# Nanobody mutations against thiazole synthase

Our target is a bacterial thiazole synthase: MWEVGDRQLTSRFFLGTANYPSLDILQQAIQEAHAEVITVSLKRQHPSGKGGQKFWDILRAVGCHLLPNTAGCRTADDAMTMAEYARELFQTSWIKLEVIGDEDTLQPDPFELVKAAEVLIAKGFYVFPYCTEDLVLCQRLVECGCQVLMPWASPIGSGRGLLNLYHLQTLRSRFSNTTIIIDAGIGRPSHAALAMELGFDAVLLNTAVAQAQYPVKMAQAFRNAIVAGRIGYEAGIIHEKTMAYPSTPLLDTPFWQATIQQHKV

We start from this nanobody, numbered sequentially along its chain: QVQLVESGGGMVQPGGSLRLSCAASGFTFSEYRMSWVRRAPGKGPEWVSYINDSSSIILYADSVKGRFTISRDNAKNTLYLQMNSLKPEDTALYYCARLDLEEQRYDYWGQGTQVTVSS

In silico complex, binder last:
């Protein structure tokens, strides 16, 4: 059990809903993940489609907490406008705040992000800021009143895992009372397990499941990796060593040699 | 028990000024972020201004920028809104509200003080 906002959660696996082969596969993946939080995009909410009604039916059926996003926004003003609409449409004050700074890498714009976060917090939003691992940026977001940080692990969709471990671990240490959710660039279950072993609170991923050859099985794999990594963190991981340490004394020596060693003084 | 009591409203002609006060009690005022919110007749609530605990972050709605000034006196547990160059569209019931930062919502509100701008 852990908390974010006013929600009690058992899962540390946040799941994106974009680009699944079908809505039925999406629903099965959410169920197999045991996900309690899913992201949703306003861009899927075009008013004209009966496909939109099926998506809404799935959202109601899975019973997850919704985390709408401001995907595609390039300015704080656009992000704030989208957040207001999302709060009304989805009946939640939770918002995953994204502001694109670079169109090629999809790296967030730190200046527009902070500007939007300040205003949204003043307007009563619970902000999940999609940010980089930059310590100064994250400090500014916490100073704005963010209770959560969502630093990228690596570029969106890259699958490269946790590229800047030193910087990510520094965030965990510096913001020990802040919820940190690793977002973007998780490509395989071992990446998610590592994030959990390092003491991060959750992972969010989309492409690694949605675009897997078998998305439902991949959701299962990530769920198990996240659970294992978190339990490992709680059990206490041993310190790395630069030299081998024998775990077995010289008991595999011949019997007569072992006896001679025991009698030496 | 948390209490917020607004005062300072009244009738004023366009171009006039008013200063609203919000007296806070029952909690550690200096630890909380605060806003002014207004409700015009027949309309929903409209956020007006925000100030964080240290007054280092201050925000205004575009409709009031340059005319309204939010401030706080943490020693007196009081929030203020100085309203200058008042317009008829500023007519509303004005509330002060306390932000619950963990839940990111305004959890306590005052009764409001009426501001009426008319000629």

Every structure and binding outcome here is a computer prediction rather than a measurement.

## 1. Tyr50Phe

Predicted affinity for our first mutant, Tyr50Phe, drops sharply. In the parent sequence, meaning our best design so far, this CDR2 tyrosine rests against Ala122 in a target helix. Phenylalanine keeps the ring, yet the mutant cannot be placed reliably on the target. The hydroxyl seems to matter, though the contacts don't tell us why.

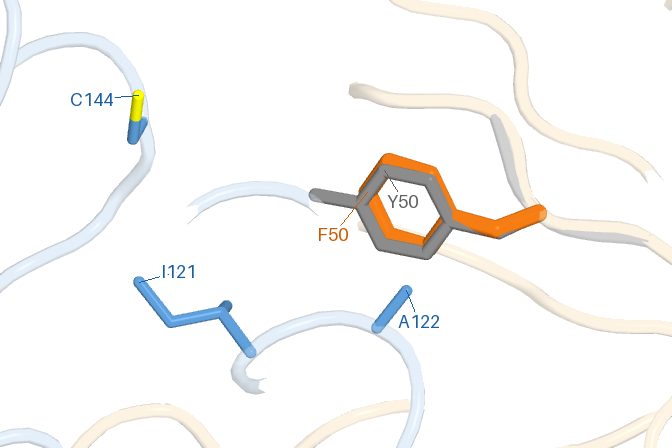
Tyr50Phe is overlaid on the parent pose, with the old side chain gray, the new one orange, and target Ile121, Ala122 and Cys144 blue. The close-ups each come from a single predicted structure, whose polar contacts are dashed; the text counts only contacts that most of the models share.

## 2. Gln104Arg

With Gln104Arg applied, binding is predicted to be greatly reduced. This CDR3 glutamine lies against target Ile121, Phe125 and Tyr126 and hydrogen-bonds to the backbone of Gly145. With arginine, we get no convincing complex. Perhaps the longer, charged side chain has too little room there.

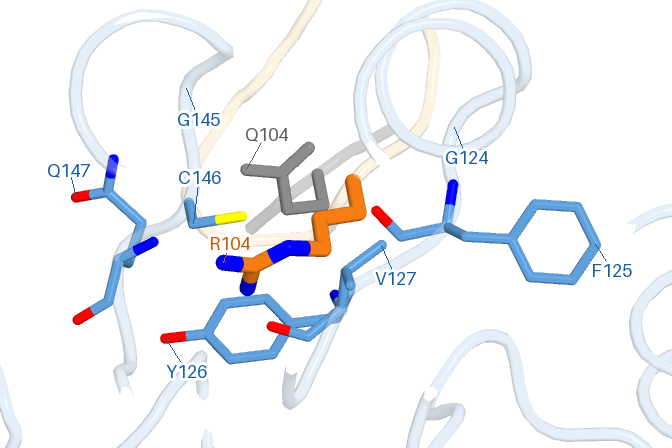
Gln104Arg is overlaid on the parent pose near target Phe125, Tyr126 and Gly145.

## 3. Ser35Phe

Once Ser35Phe is made, the binder is expected to grip the target far more loosely than the parent sequence does. Ser35, in CDR1, only grazes target Ala122. A ring might seem a way to extend that contact, but the binding mode becomes uncertain, possibly through crowding.

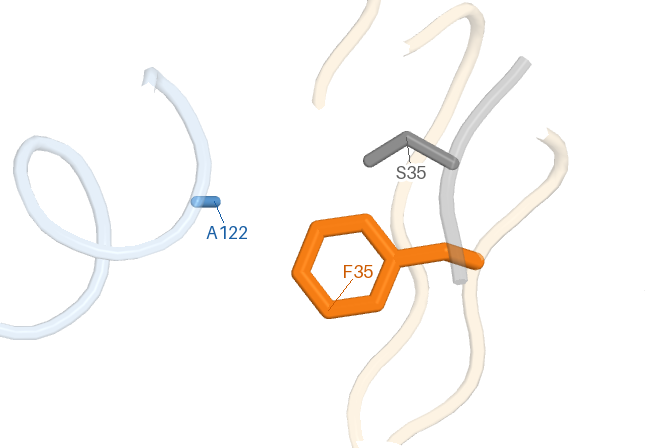
Ser35Phe appears beside target Ala122.

## 4. Ser35Arg

With Ser35Arg, the prediction is for much less avid binding. Arginine is more flexible than phenylalanine, but it too replaces serine's light touch on target Ala122 with an unresolved interface. What do the two replacements share? Both are large, so size is our likeliest explanation.

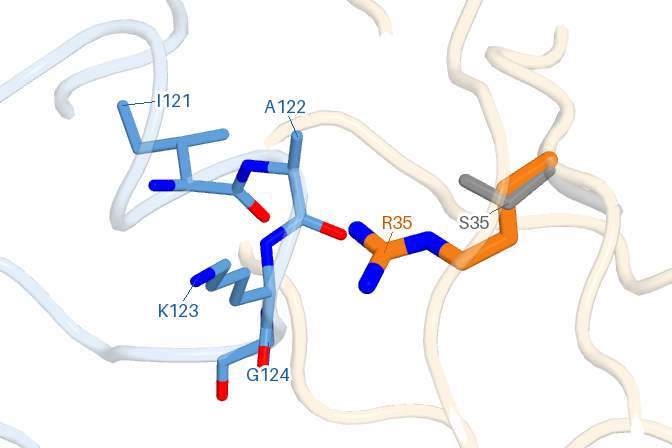
Ser35Arg is superimposed on the parent pose beside target Ile121 through Gly124.

## 5. Leu101Val

Following Leu101Val, modelled binding is greatly reduced. This CDR3 leucine sits against target Gly145, where the absence of a side chain lets it approach the backbone. Valine is also hydrophobic, but it gives no dependable bound structure. Being shorter and branched nearer its own backbone, it may fail to reach.

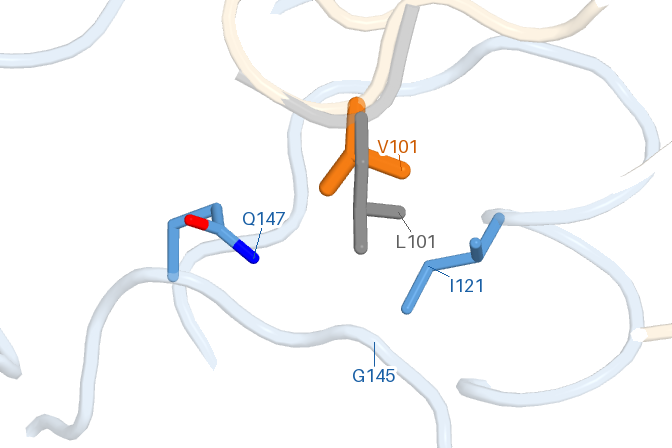
Leu101Val is overlaid on the parent pose with target Ile121, Gly145 and Gln147.

## 6. Leu59Tyr

Predicted affinity for Leu59Tyr goes down steeply. Leu59, in CDR2, leans on Glu118 and Val119 of the target helix. With tyrosine the nanobody's placement is uncertain, which suggests that a broad, rigid ring suits this surface poorly. Our parent sequence is still the starting one.

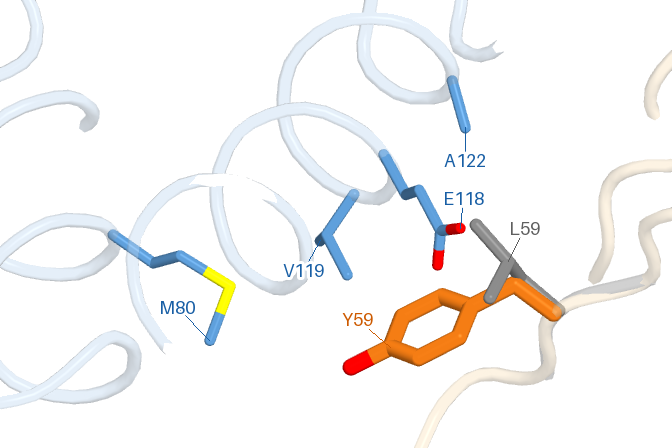
Leu59Tyr is superimposed on the parent pose near target Glu118, Val119 and Ala122.

## 7. Glu102Lys

With Glu102Lys applied, predicted binding is greatly enhanced. Both the old and the new CDR3 side chain merely brush target Gly5, Tyr126 and Gln147, so those contacts don't explain the gain. But notice the charge reversal. Target Gly5 lies between the acidic Glu3 and Asp6, and we may be trading repulsion for attraction. This mutant becomes the parent sequence.

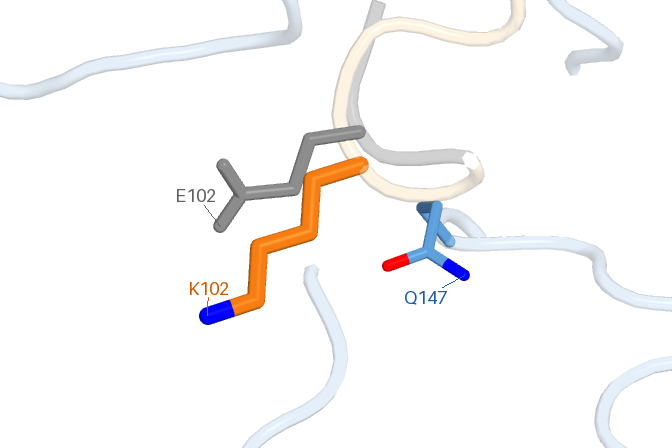
Glu102Lys is shown with target Gln147.

## 8. Tyr106Glu

Once Tyr106Glu is made, the binder is expected to hold on far more loosely than our new parent sequence. Tyr106, in CDR3, does two jobs: it hydrogen-bonds to the backbone of target Ala122, and it presses against Ala122 and Gly124. Glutamate yields no trustworthy arrangement, probably because a shorter, charged side chain cannot supply that reach and flat surface.

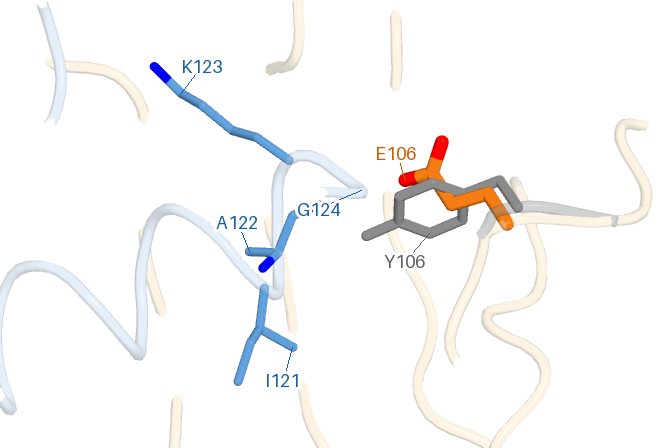
Tyr106Glu is overlaid on the parent pose beside target Ile121 through Gly124.

## 9. Lys102Ala

With Lys102Ala, the nanobody is predicted to bind less avidly. Alanine skims the same target residues as lysine, while the binder's Gln104 shifts its packing from target Gln147 to Phe125. If removing glutamate were the whole story, alanine should do as well as lysine. So the positive charge plausibly contributes, and we keep Lys102.

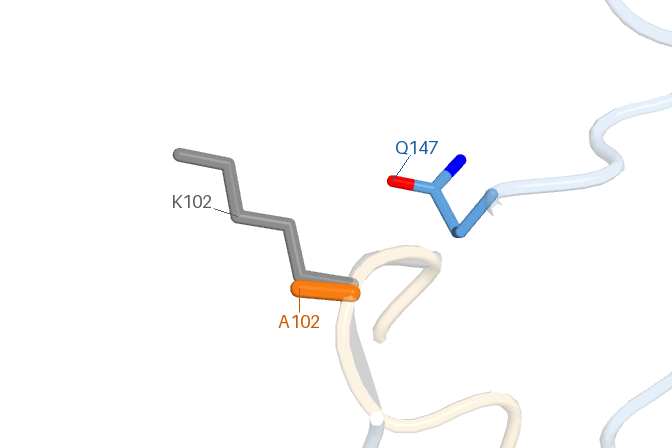
Lys102Ala appears beside target Gln147.

## 10. Leu59Tyr

Following Leu59Tyr, now with Lys102 present, computed binding is again much reduced. We give up leucine's fit against target Glu118 and Val119 and get no well-defined complex in return. The gain in CDR3 apparently cannot compensate for this change in CDR2.

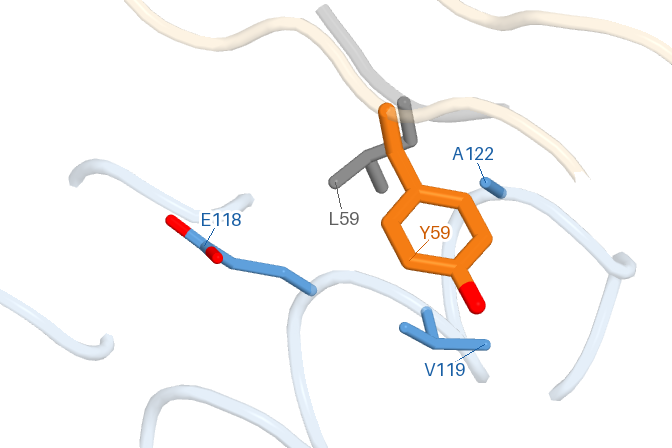
Leu59Tyr is shown with target Glu118, Val119 and Ala122.

## 11. Gln104Gly

Predicted affinity for Gln104Gly goes up. In the parent sequence, glutamine contacts target Ile121, Tyr126 and Gln147 and hydrogen-bonds to the Gly145 backbone. Glycine makes only glancing contact with target Ser93, Gly124, Phe125 and Tyr126.

How could giving up a hydrogen bond help? Consider the binder's Leu101, which now also reaches target Gln147. Removing the side chain may give CDR3 the room or flexibility to settle more favorably. We carry Gly104 forward alongside Lys102.

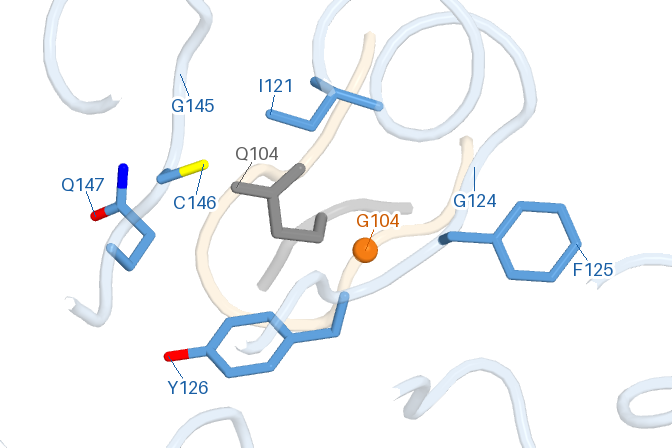
Gln104Gly appears among target Ile121, Tyr126, Gly145 and Gln147.

## 12. Gly104Tyr

With Gly104Tyr applied, binding is expected to be far weaker. Glycine sits lightly by target Ser93 and the stretch from Gly124 to Tyr126, whereas tyrosine leaves the binding mode unclear. Recall that arginine also fares badly here. Together, these mutants suggest that space at position 104 is tight.

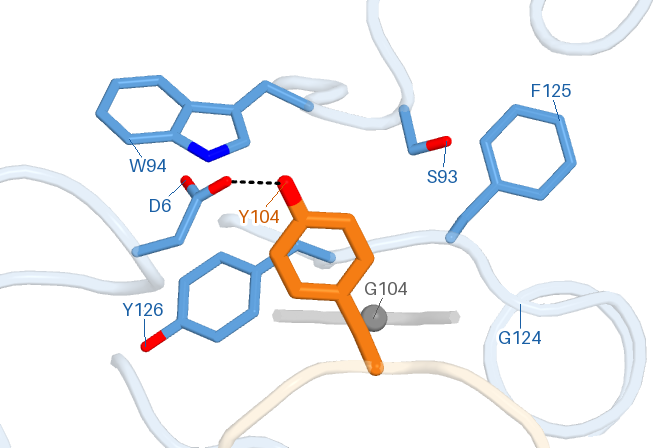
Gly104Tyr is shown near target Ser93, Gly124, Phe125 and Tyr126.

## 13. Leu101Ser

Once Leu101Ser is made, the modelled grip is far looser than that of the parent sequence. Leucine by now covers both Gly145 and Gln147 on the target, and small, polar serine produces no reliable fit. As with valine, the likely problem is a loss of nonpolar reach.

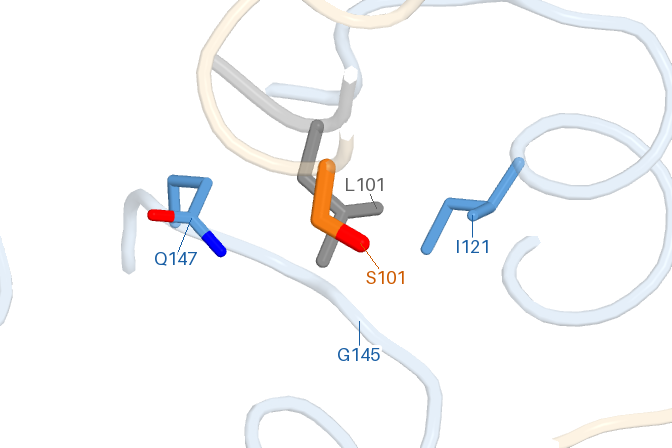
Leu101Ser appears with target Ile121, Gly145 and Gln147.

## 14. Ser35Tyr

With Ser35Tyr, the nanobody is predicted to bind much less avidly. Serine still scarcely meets target Ala122, and once more a large replacement leaves the complex poorly defined. A residue can contribute little contact and still, it seems, need to stay small.

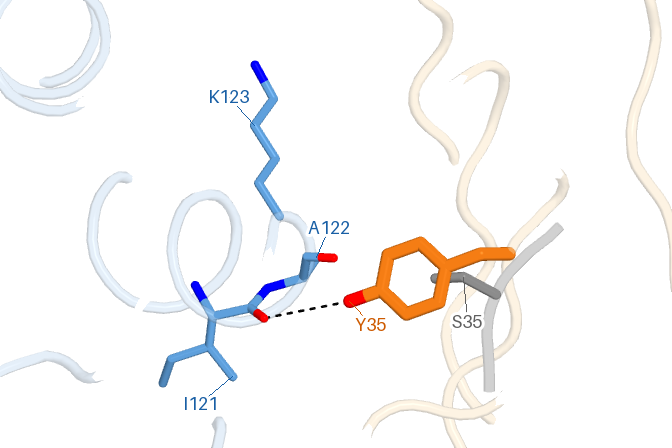
Ser35Tyr is shown beside target Ile121, Ala122 and Lys123.

## 15. Arg33Asn

Following Arg33Asn, computed binding is reduced. This CDR1 arginine hydrogen-bonds to the backbone of target Glu143 and Cys144, at a helix end where exposed carbonyls generally suit a positive donor. Asparagine, probably too short, keeps no consistent contact with the target. The binder's Ile57 picks up packing against target Cys144, but that does not make up the difference.

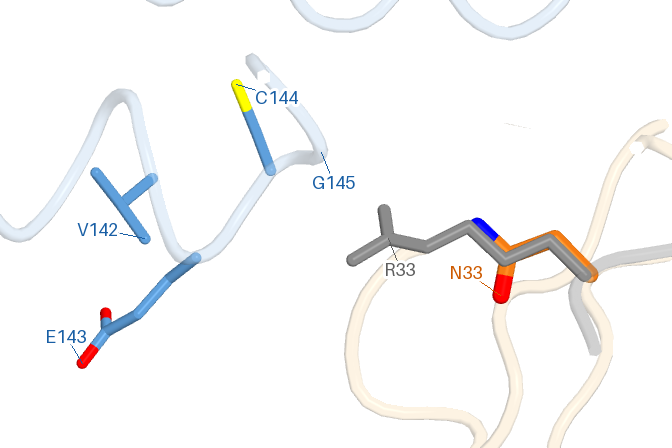
Arg33Asn appears with target Val142 through Gly145.

## 16. Glu103Tyr

Predicted affinity for Glu103Tyr rises. This CDR3 glutamate lies against target Asp6, putting two acids together. Tyrosine keeps that contact and extends it to target Gly5. The benefit could come from broader packing, from removing a negative charge, or from both. Tyr103 joins the parent sequence.

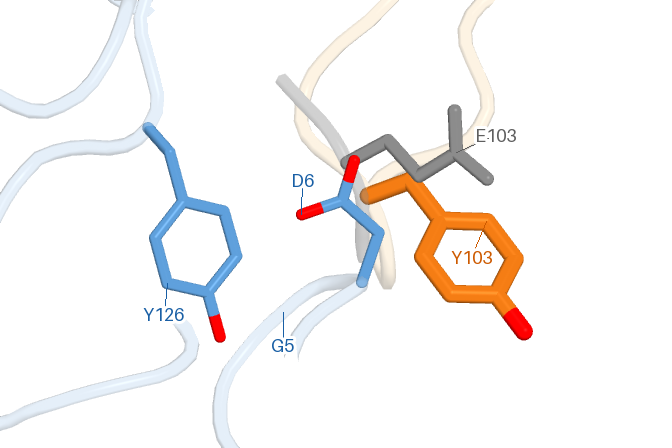
Glu103Tyr is shown with target Gly5, Asp6 and Tyr126.

## 17. Tyr50Phe

With Tyr50Phe applied to this parent sequence, predicted binding is reduced, though less severely than in our first mutant. Phenylalanine rests on target Ala122 as tyrosine does, but the binder's framework residue Trp47 loses its packing on that alanine. The hydroxyl may help hold these neighbors in position. We keep tyrosine.

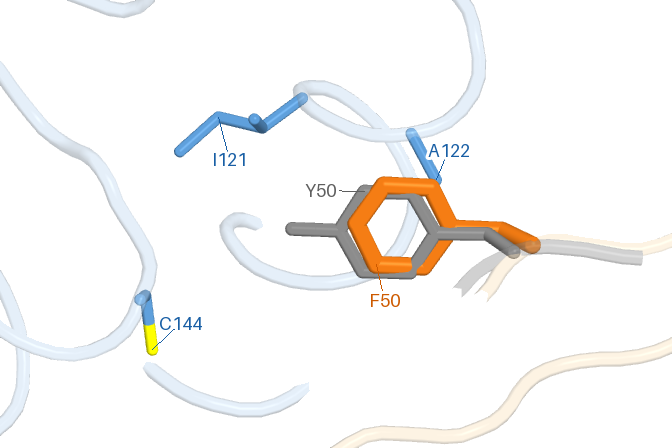
Tyr50Phe appears beside target Ile121, Ala122 and Cys144.

## What this target wants from a binder

Our highest-ranked design combines Glu102Lys, Glu103Tyr and Gln104Gly: QVQLVESGGGMVQPGGSLRLSCAASGFTFSEYRMSWVRRAPGKGPEWVSYINDSSSIILYADSVKGRFTISRDNAKNTLYLQMNSLKPEDTALYYCARLDLKYGRYDYWGQGTQVTVSS

It is predicted to bind far better than the starting sequence, and its interface is modelled with confidence.

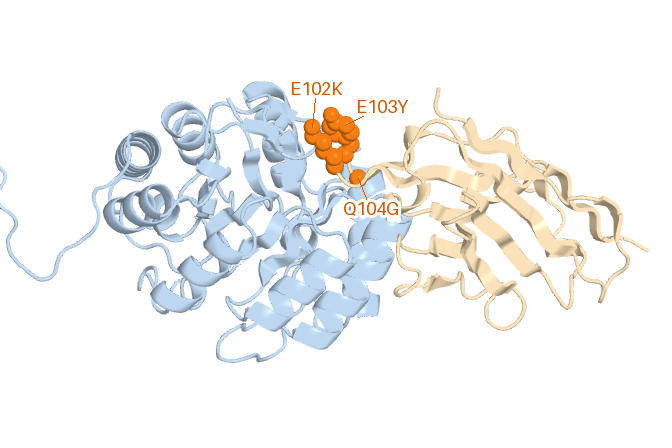
The final complex shows the target in pale blue and the binder in pale orange, with side chains that differ from the start as orange spheres.

So what do the predictions favor? Along the target helix from Glu118 to Lys123, they favor aromatic and aliphatic packing. The binder's Trp47, Tyr50 and Tyr106 gather around target Ala122, with Tyr106 hydrogen-bonding to its backbone, while Ile57, Leu59 and Leu99 cover neighboring helix residues. Trp47, Ile57 and Leu99 are never varied here, so their preferences remain open.

Around target Glu143 to Gln147, they favor reach: a long hydrogen-bond donor at binder position 33 and a leucine at 101. Near the target's acidic N-terminal stretch, they favor replacing the binder's glutamates. In the final model, Lys102 forms a salt bridge with target Glu3, Arg105 forms one with target Asp6, and Tyr103 lies over target Gly5 and Asp6.

Finally, the predictions argue against shortening Arg33 or Leu101, removing the Tyr50 hydroxyl, or placing tyrosine at 59 or glutamate at 106. They also argue against bulk at binder positions 35 and 104, where serine and glycine, respectively, are the best residues tried.